# A minibinder for the repressor AcrR

The target was the DNA-binding transcriptional repressor AcrR from *Tritonibacter multivorans*.

Target sequence: MQMTRLNKYPATGAFPIGRDEAGDSAEMDPKFDTRERLIAAATRLFAAQGYGGASISKIASELHLTKQALLHHFGSKERVYSAAVTKQVAEIKTLLAVASQEAQTPEDQLDAFFLALCGFGLEDPDRLMLVVREVFDQVLPVQVSGLKDLLEQLNALVLATDRWQGGSPSDAMVVVCQLLGAVQCFLSTEVAQGAVFGAEAYETARDVHYGLVPATVSALIR

Starting binder: NELFERLKEKLEKRLDKLLEENSDSSSSSNQKLFDLSFRYSSYFGFYYLFRVLENEYKSDEDIEEVFERQLDSYERTYKKLNEEFKSR

This is the structural model for those sequences.
Amino acid sequence: MQMTRLNKYPATGAFPIGRDEAGDSAEMDPKFDTRERLIAAATRLFAAQGYGGASISKIASELHLTKQALLHHFGSKERVYSAAVTKQVAEIKTLLAVASQEAQTPEDQLDAFFLALCGFGLEDPDRLMLVVREVFDQVLPVQVSGLKDLLEQLNALVLATDRWQGGSPSDAMVVVCQLLGAVQCFLSTEVAQGAVFGAEAYETARDVHYGLVPATVSALIR
Amino acid sequence: NELFERLKEKLEKRLDKLLEENSDSSSSSNQKLFDLSFRYSSYFGFYYLFRVLENEYKSDEDIEEVFERQLDSYERTYKKLNEEFKSR
Repeated sequence: MQMTRLNKYPATGAFPIGRDEAGDSAEMDPKFDTRERLIAAATRLFAAQGYGGASISKIASELHLTKQALLHHFGSKERVYSAAVTKQVAEIKTLLAVASQEAQTPEDQLDAFFLALCGFGLEDPDRLMLVVREVFDQVLPVQVSGLKDLLEQLNALVLATDRWQGGSPSDAMVVVCQLLGAVQCFLSTEVAQGAVFGAEAYETARDVHYGLVPATVSALIR
Repeated sequence: NELFERLKEKLEKRLDKLLEENSDSSSSSNQKLFDLSFRYSSYFGFYYLFRVLENEYKSDEDIEEVFERQLDSYERTYKKLNEEFKSR
């Protein structure tokens, strides 16, 4: 959301000592909005540069805030990173919860989830890319990020399908990782091929790759 | 990491063989895109599985055997998808 930064309440004049119309009467909506804007900026910068490469000064400057203002909201670089990662993982878990409510069988729930995950990445690729980076960089304990719980839920869903009941947890993880690979390929091809081959060749590749996700779910699950 | 590189080399060799044996030598642009996307998808799935098994899912199973099952799954999946893709 690059317009993110079209947000109304940069914390620059608003923290907490001064009172402006946004006020600090109690945690309120302006503080929450600034916190969410900082998380969005952190998501973009950490996705692009990794934990070590991004600085909290640069994140704060995206909202015209000082480093001290950001630290007031979060306390440390690790805590703003954790907030960004945890938010994205929680939103992905919500996609899984919604799929479980909208579809009846484990197979249809997996279909719905992986398609929703593609949509999540298309809306803002930095959100999914941040989670991908955390899988590889492991800055946070997996219980803190929520990734362990998410992966356990996906494994349980795979093992609930007719094809995979009686399988091992590693069998389910092979299935889950293959499906995550298909989603990642779809999203990465959008960026890489558009930059290299131009928009028309990209649209053809996107149509091919978009069809591959549900076809792969069907091939693995059914 | 020596295990990672050994497994990665196995993946690359199996994908090279799989895609070469199952591709038409006069493949269309769409077939080439399909094969390329399957290769990238498999590569990402390999990286995910390696990280998950290394650090989060501590299994008693022989990790190399788990990866062999991944490679077998890639072969079965490719053949199903490619056959359906070509029939359209």

The structures and binding effects described here, however plausible, were computed rather than measured.

## The binder's middle helix and its neighbours

Trial 1 swapped binder tyrosine 48 to glycine, asparagine 55 to tyrosine and glutamate 61 to tyrosine. Tyr48 had covered the target's Val135, Phe136, Cys177, Leu180 and Gly181 and hydrogen-bonded to Gln184; the other two had bonded to Gln138 and Ser170. According to the prediction, the binder held about as well, so the starting sequence remained the working design. The new tyrosines met target Gln138, Ser170 and Met173, perhaps offsetting the lost ring.

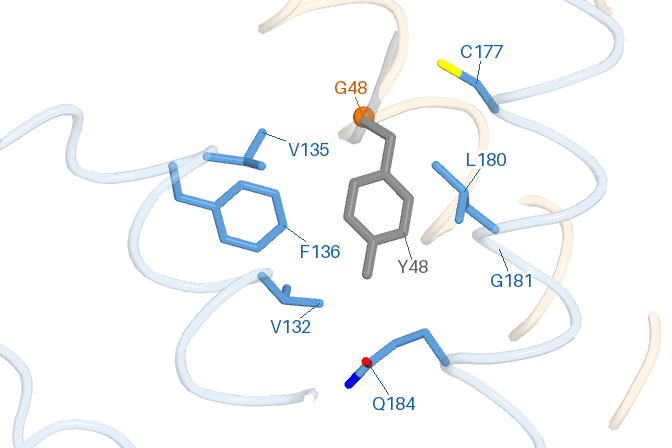
Tyrosine 48 to glycine near target Phe136 and Cys177, with the old side chain gray, the new residue orange and target residues blue. Each close-up shows one of several predicted models, with close polar atoms joined by dashes; some don't hold up in repeat predictions, and the text doesn't count them.

Trial 2 changed glycine 45 to leucine and tyrosines 47 and 48 to histidine. Gly45 had grazed target Cys177 and Gly181, and Tyr47 had rested on Phe136. The variant showed far poorer predicted binding. No reliable placement emerged; leucine may have lacked room, but its effect was not isolated.

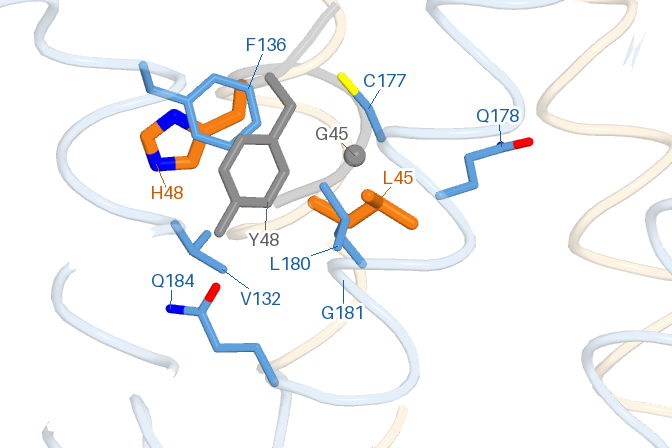
Tyrosine 48 to histidine and glycine 45 to leucine near target Cys177 and Gly181.

Trial 3 changed leucine 11 to phenylalanine, asparagine 30 to serine and valine 66 to isoleucine. Leu11 had lacked steady contact, Asn30 had brushed target Thr204, and Val66 had touched Ser170. Under these swaps, modelled binding was worse. Ile66 kept its contact, but binder Ser41 and Glu61 lost hydrogen bonds, suggesting a subtle displacement.

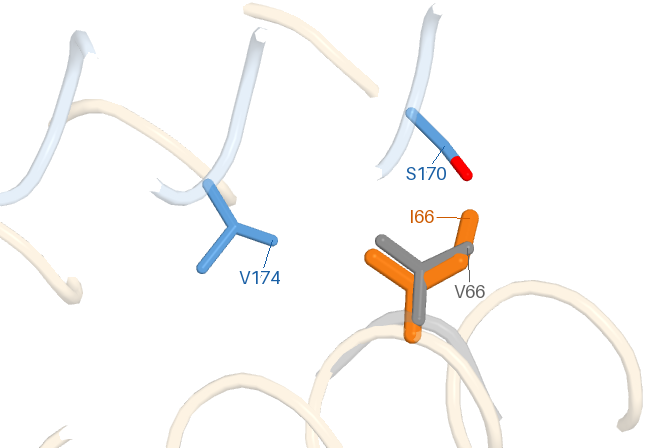
Valine 66 to isoleucine beside target Ser170 and Val174.

Trial 4 changed phenylalanine 44 to isoleucine, tyrosine 57 to glycine and tyrosine 74 to methionine. On the target, Phe44 had covered Gly181, Gln184, Cys185 and Ser188, Tyr57 had engaged Asn155 and Met173, and Tyr74 had met Gln178. The predicted hold was far weaker. Ile44 missed Ser188, Gly57 made no steady contact and Met74 only grazed Gln178, so lost coverage was a likely cause.

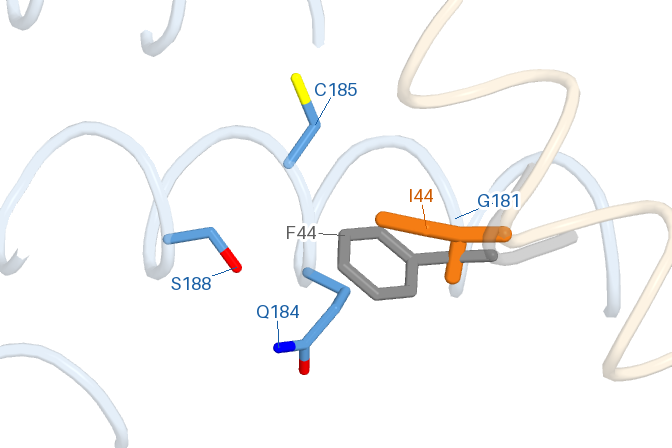
Phenylalanine 44 to isoleucine beside target Gln184, Cys185 and Ser188.

Trial 5 changed tyrosine 48 to isoleucine, valine 52 to methionine and arginine 69 to asparagine. Val52 had touched target Met173, and Arg69 had formed a salt bridge with Asp171. This variant showed much poorer computed binding. The binder shifted, Ile48 missed target Phe136 and Leu180, and the salt bridge gave way to a hydrogen bond, any of which could have contributed.

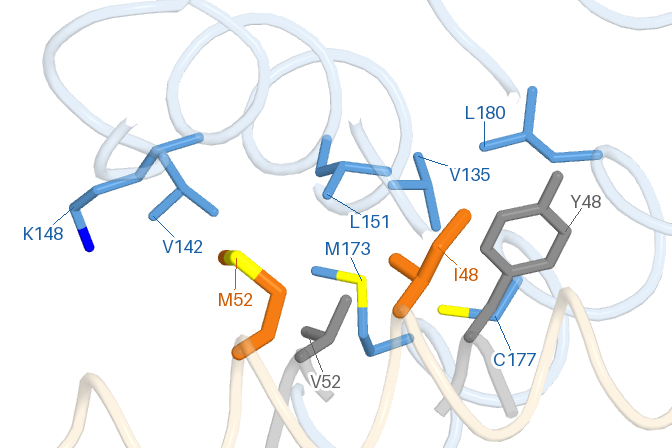
Tyrosine 48 to isoleucine and valine 52 to methionine near target Val135, Leu151 and Cys177.

## The edges of the interface

Trial 6 changed leucine 33 to alanine, asparagine 55 to arginine and leucine 81 to glutamine. Leu33 had rested on target Thr204 and Ala205, Asn55 on Gln138, and Leu81 on Ala215. Predicted binding was far worse. Arg55 and Gln81 found new hydrogen bonds, which apparently did not repay the loss of the leucines' nonpolar surface.

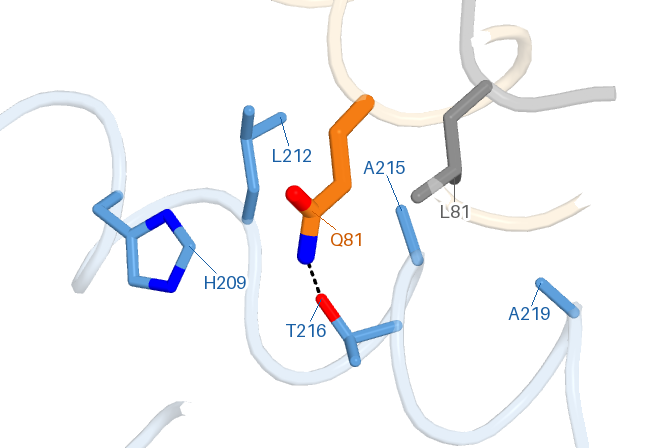
Leucine 81 to glutamine near target Leu212, Ala215 and Thr216.

Trial 7 changed tyrosine 57 to glycine, arginine 69 to lysine and lysine 80 to isoleucine. Lys80 had bonded to the backbone of target Ala219, near the similarly charged Arg163. According to the prediction, the binder held much less well. It adopted a different pose, with Ile80 against target Trp164 and Leu220, possibly because the Tyr57 contacts and the salt bridge were gone.

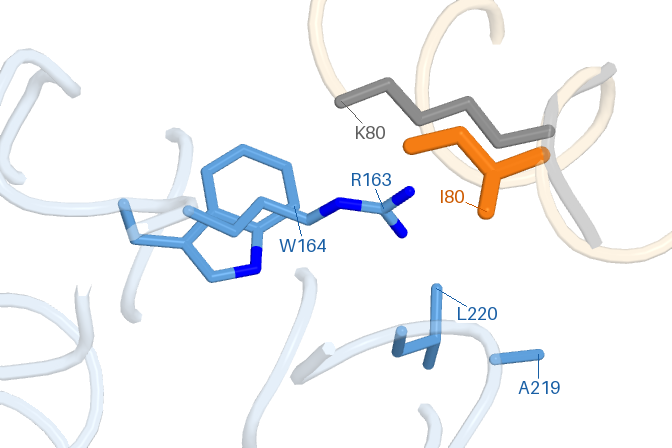
Lysine 80 to isoleucine near target Arg163, Trp164 and Leu220, with the old binder overlaid on the new pose.

## Around the target's Phe136 and Leu151

Trial 8 changed tyrosine 48 to phenylalanine, arginine 51 to lysine and valine 52 to phenylalanine. Tyr48 had bonded to target Gln184 and Arg51 to the Phe136 backbone, while Val52 had reached only Met173. The variant showed better predicted binding and became the working design. Phe48 kept the ring's packing and added target Val132, while Phe52 spread across Val135, Leu151, Met173, Cys177 and Leu180. Fuller coverage of this hydrophobic patch probably outweighed the lost hydrogen bonds.

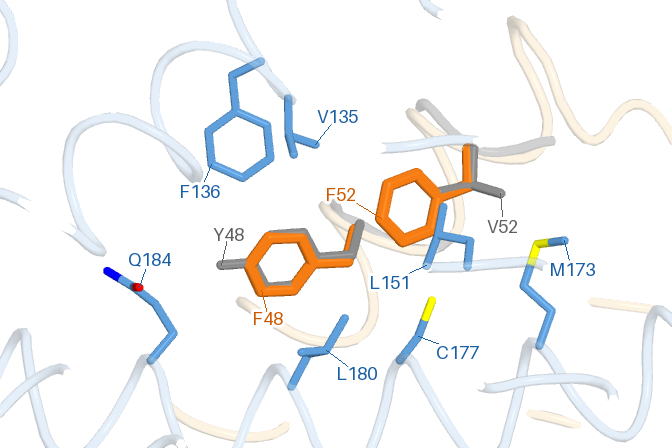
Tyrosine 48 and valine 52 to phenylalanine near target Val135, Leu151 and Leu180.

Trial 9 changed phenylalanine 48 to leucine, leucine 53 to glutamine and glutamate 56 to isoleucine. Leu53 had touched target Met173, and Glu56 had touched Val142. Modelled binding was essentially unaffected, and the working design stood. Leu48 covered less, but Ile56 added target Lys148 and Leu151, perhaps compensating.

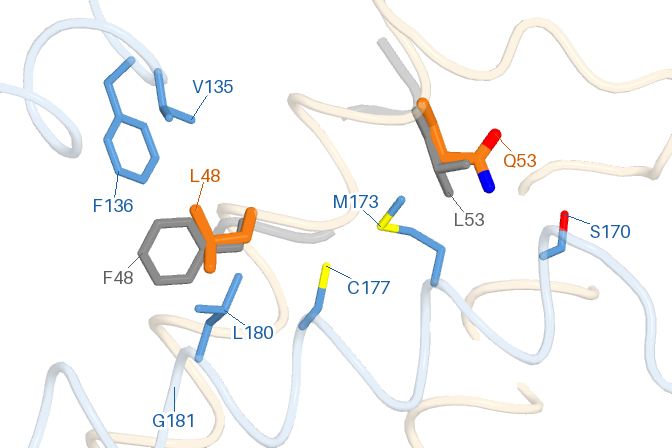
Phenylalanine 48 to leucine and leucine 53 to glutamine near target Phe136, Met173 and Cys177.

Trial 10 changed leucine 33 to glutamate, glutamate 56 to leucine and tyrosine 74 to methionine. Leu33 had covered target Thr204, Ala205 and Val208. The binder was predicted to hold no better or worse, and the swaps were dropped. Glu33 retained only Ala205 while Leu56 reached target Leu151, plausibly an even trade.

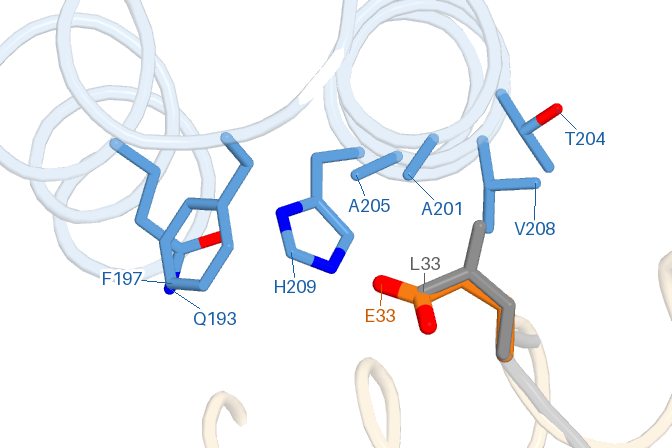
Leucine 33 to glutamate near target Thr204, Ala205 and Val208.

Trial 11 changed tyrosine 47 to phenylalanine, phenylalanine 48 to glycine and lysine 51 to leucine. All three had leaned on target Phe136. The variant showed far poorer computed binding and no dependable pose. Glycine 48 had been tolerated in trial 1, so the surrounding residues probably mattered.

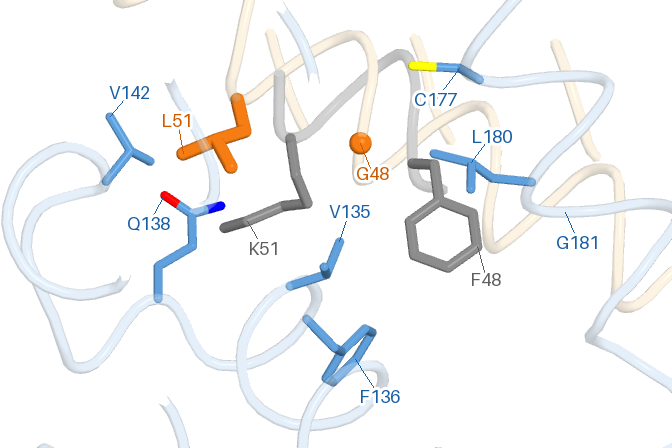
Phenylalanine 48 to glycine and lysine 51 to leucine near target Phe136 and Gln138.

Trial 12 changed phenylalanine 48 to leucine, tyrosine 57 to asparagine and valine 66 to isoleucine. Tyr57 had engaged target Lys148, Leu151 and Met173. Under these swaps, predicted binding was worse. Asn57 made no steady contact; since Leu48 had been tolerated earlier, the other two swaps were likelier causes.

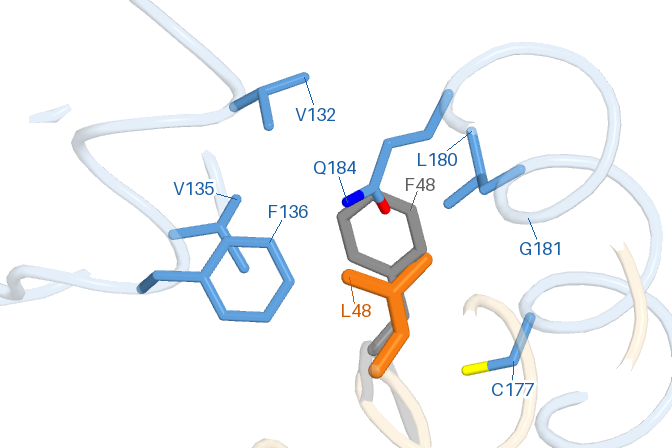
Phenylalanine 48 to leucine near target Phe136, Cys177 and Leu180.

## Along the binder's second and third helices

Trial 13 changed leucine 33 to proline, leucine 49 to tyrosine and glutamine 70 to arginine. Leu49 had touched target Met173 and Cys177, and Gln70 had touched Val174. The predicted hold was much weaker. Arg70 gained a salt bridge to target Asp171, but Pro33 missed Val208 and, lacking a backbone hydrogen-bond donor, may have strained its helix.

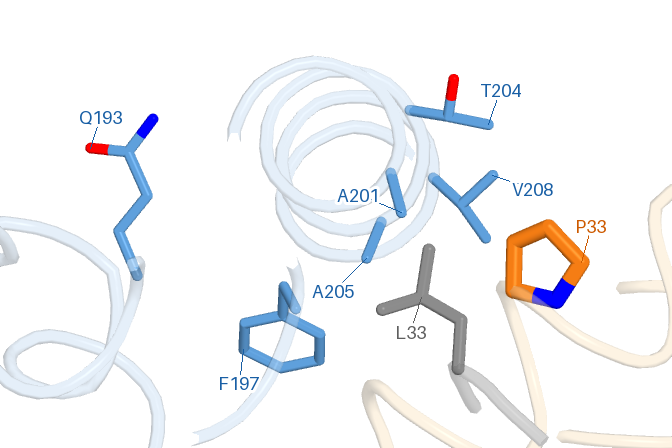
Leucine 33 to proline near target Thr204, Ala205 and Val208.

Trial 14 changed tyrosine 47 to glutamine, leucine 53 to alanine and glutamate 84 to aspartate. These had touched target Phe136, Met173 and, faintly, Ala215, respectively. The variant showed better predicted binding and became the working design. Gln47 stayed on Phe136, the other two withdrew, and binder Leu49, Glu56 and Thr77 gained packing while Tyr57 lost some. The contacts did not clearly explain the gain.

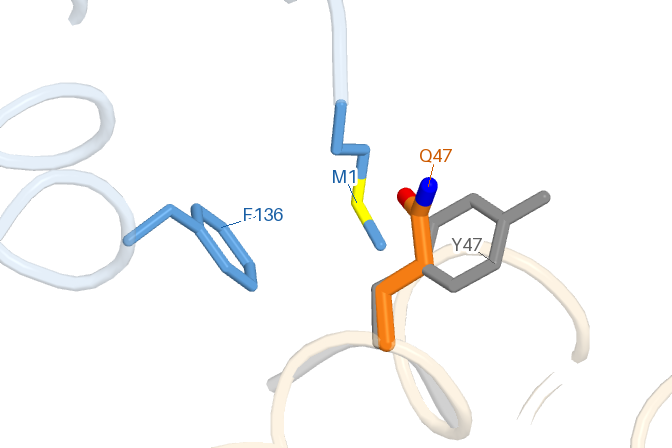
Tyrosine 47 to glutamine beside target Met1 and Phe136.

Trial 15 changed phenylalanine 4 to valine, serine 41 to glutamine and leucine 81 to phenylalanine. Phe4 had lacked steady contact, Ser41 had bonded to the backbone of target Ala182, and Leu81 had covered Ala215 and Ala219. Modelled binding was far worse. Gln41 bonded instead to target Thr216, which Phe81 also touched. Crowding or a disturbed binder fold was possible, but the contacts left the cause open.

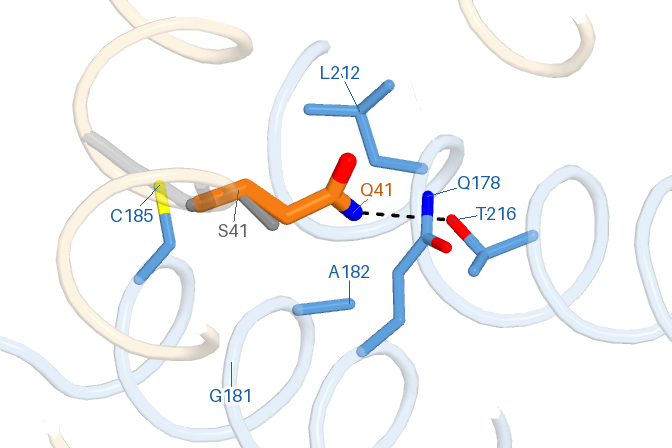
Serine 41 to glutamine near target Ala182 and Thr216.

Trial 16 changed leucine 33 to phenylalanine, phenylalanine 34 to tryptophan and phenylalanine 48 to tyrosine. The first two had shared target Val208, and Phe48 had covered the hydrophobic patch. According to the prediction, the binder held about equally well, so the working design stayed. Phe33 reached target Phe197, Trp34 reached Leu212 and Tyr48 bonded to Gln184, apparently with little net benefit.

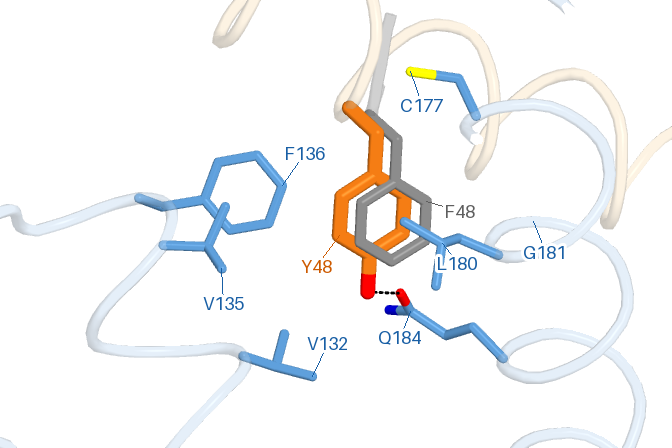
Phenylalanine 48 to tyrosine near target Phe136 and Gln184.

Trial 17 changed serine 41 to tyrosine, glutamine 47 to tyrosine and lysine 80 to glutamine. These had contacted target Ala182, Phe136 and Ala219, respectively. The variant showed essentially unchanged predicted binding and was not kept. Tyr41 bonded to target Gln178 and Thr216, suggesting that a large residue could fit there, and Gln80 removed a positive charge near Arg163.

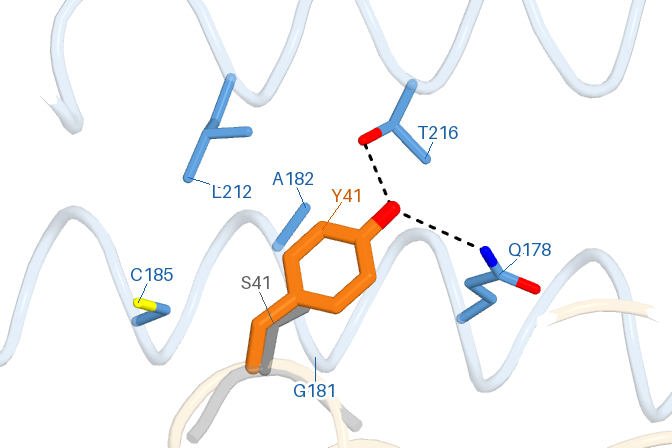
Serine 41 to tyrosine near target Gln178, Leu212 and Thr216.

## The whole interface

The best design came from trial 14 and was predicted to bind better than the start. It carried Phe48, Lys51 and Phe52 from trial 8, plus Gln47, Ala53 and Asp84.

Final binder: NELFERLKEKLEKRLDKLLEENSDSSSSSNQKLFDLSFRYSSYFGFQFLFKFAENEYKSDEDIEEVFERQLDSYERTYKKLNEDFKSR

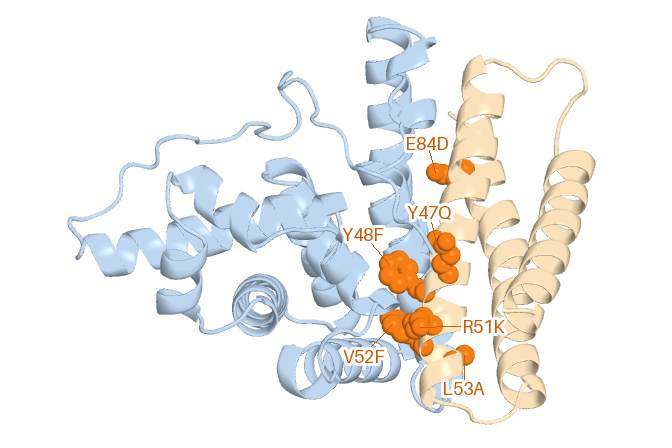
The final complex, with the target pale blue, the binder pale orange and side chains differing from the start as orange spheres.

Because swaps came in groups, every positional preference remained an inference. The predictions favored aromatic rings at binder positions 48 and 52, over the target's Val135, Phe136, Leu151, Cys177 and Leu180, supported by nonpolar binder residues Phe44, Leu49 and Leu81. They also favored keeping Arg69 opposite target Asp171, and the best design retained hydrogen bonds from Ser37, Ser41, Ser73 and Thr77. Binder positions 33, 47 and 56 accepted varied side chains. The predictions disfavored combinations that replaced the binder's Tyr57, Val66, Arg69 or Leu81, or introduced proline at 33, glutamine at 41 or leucine at 45.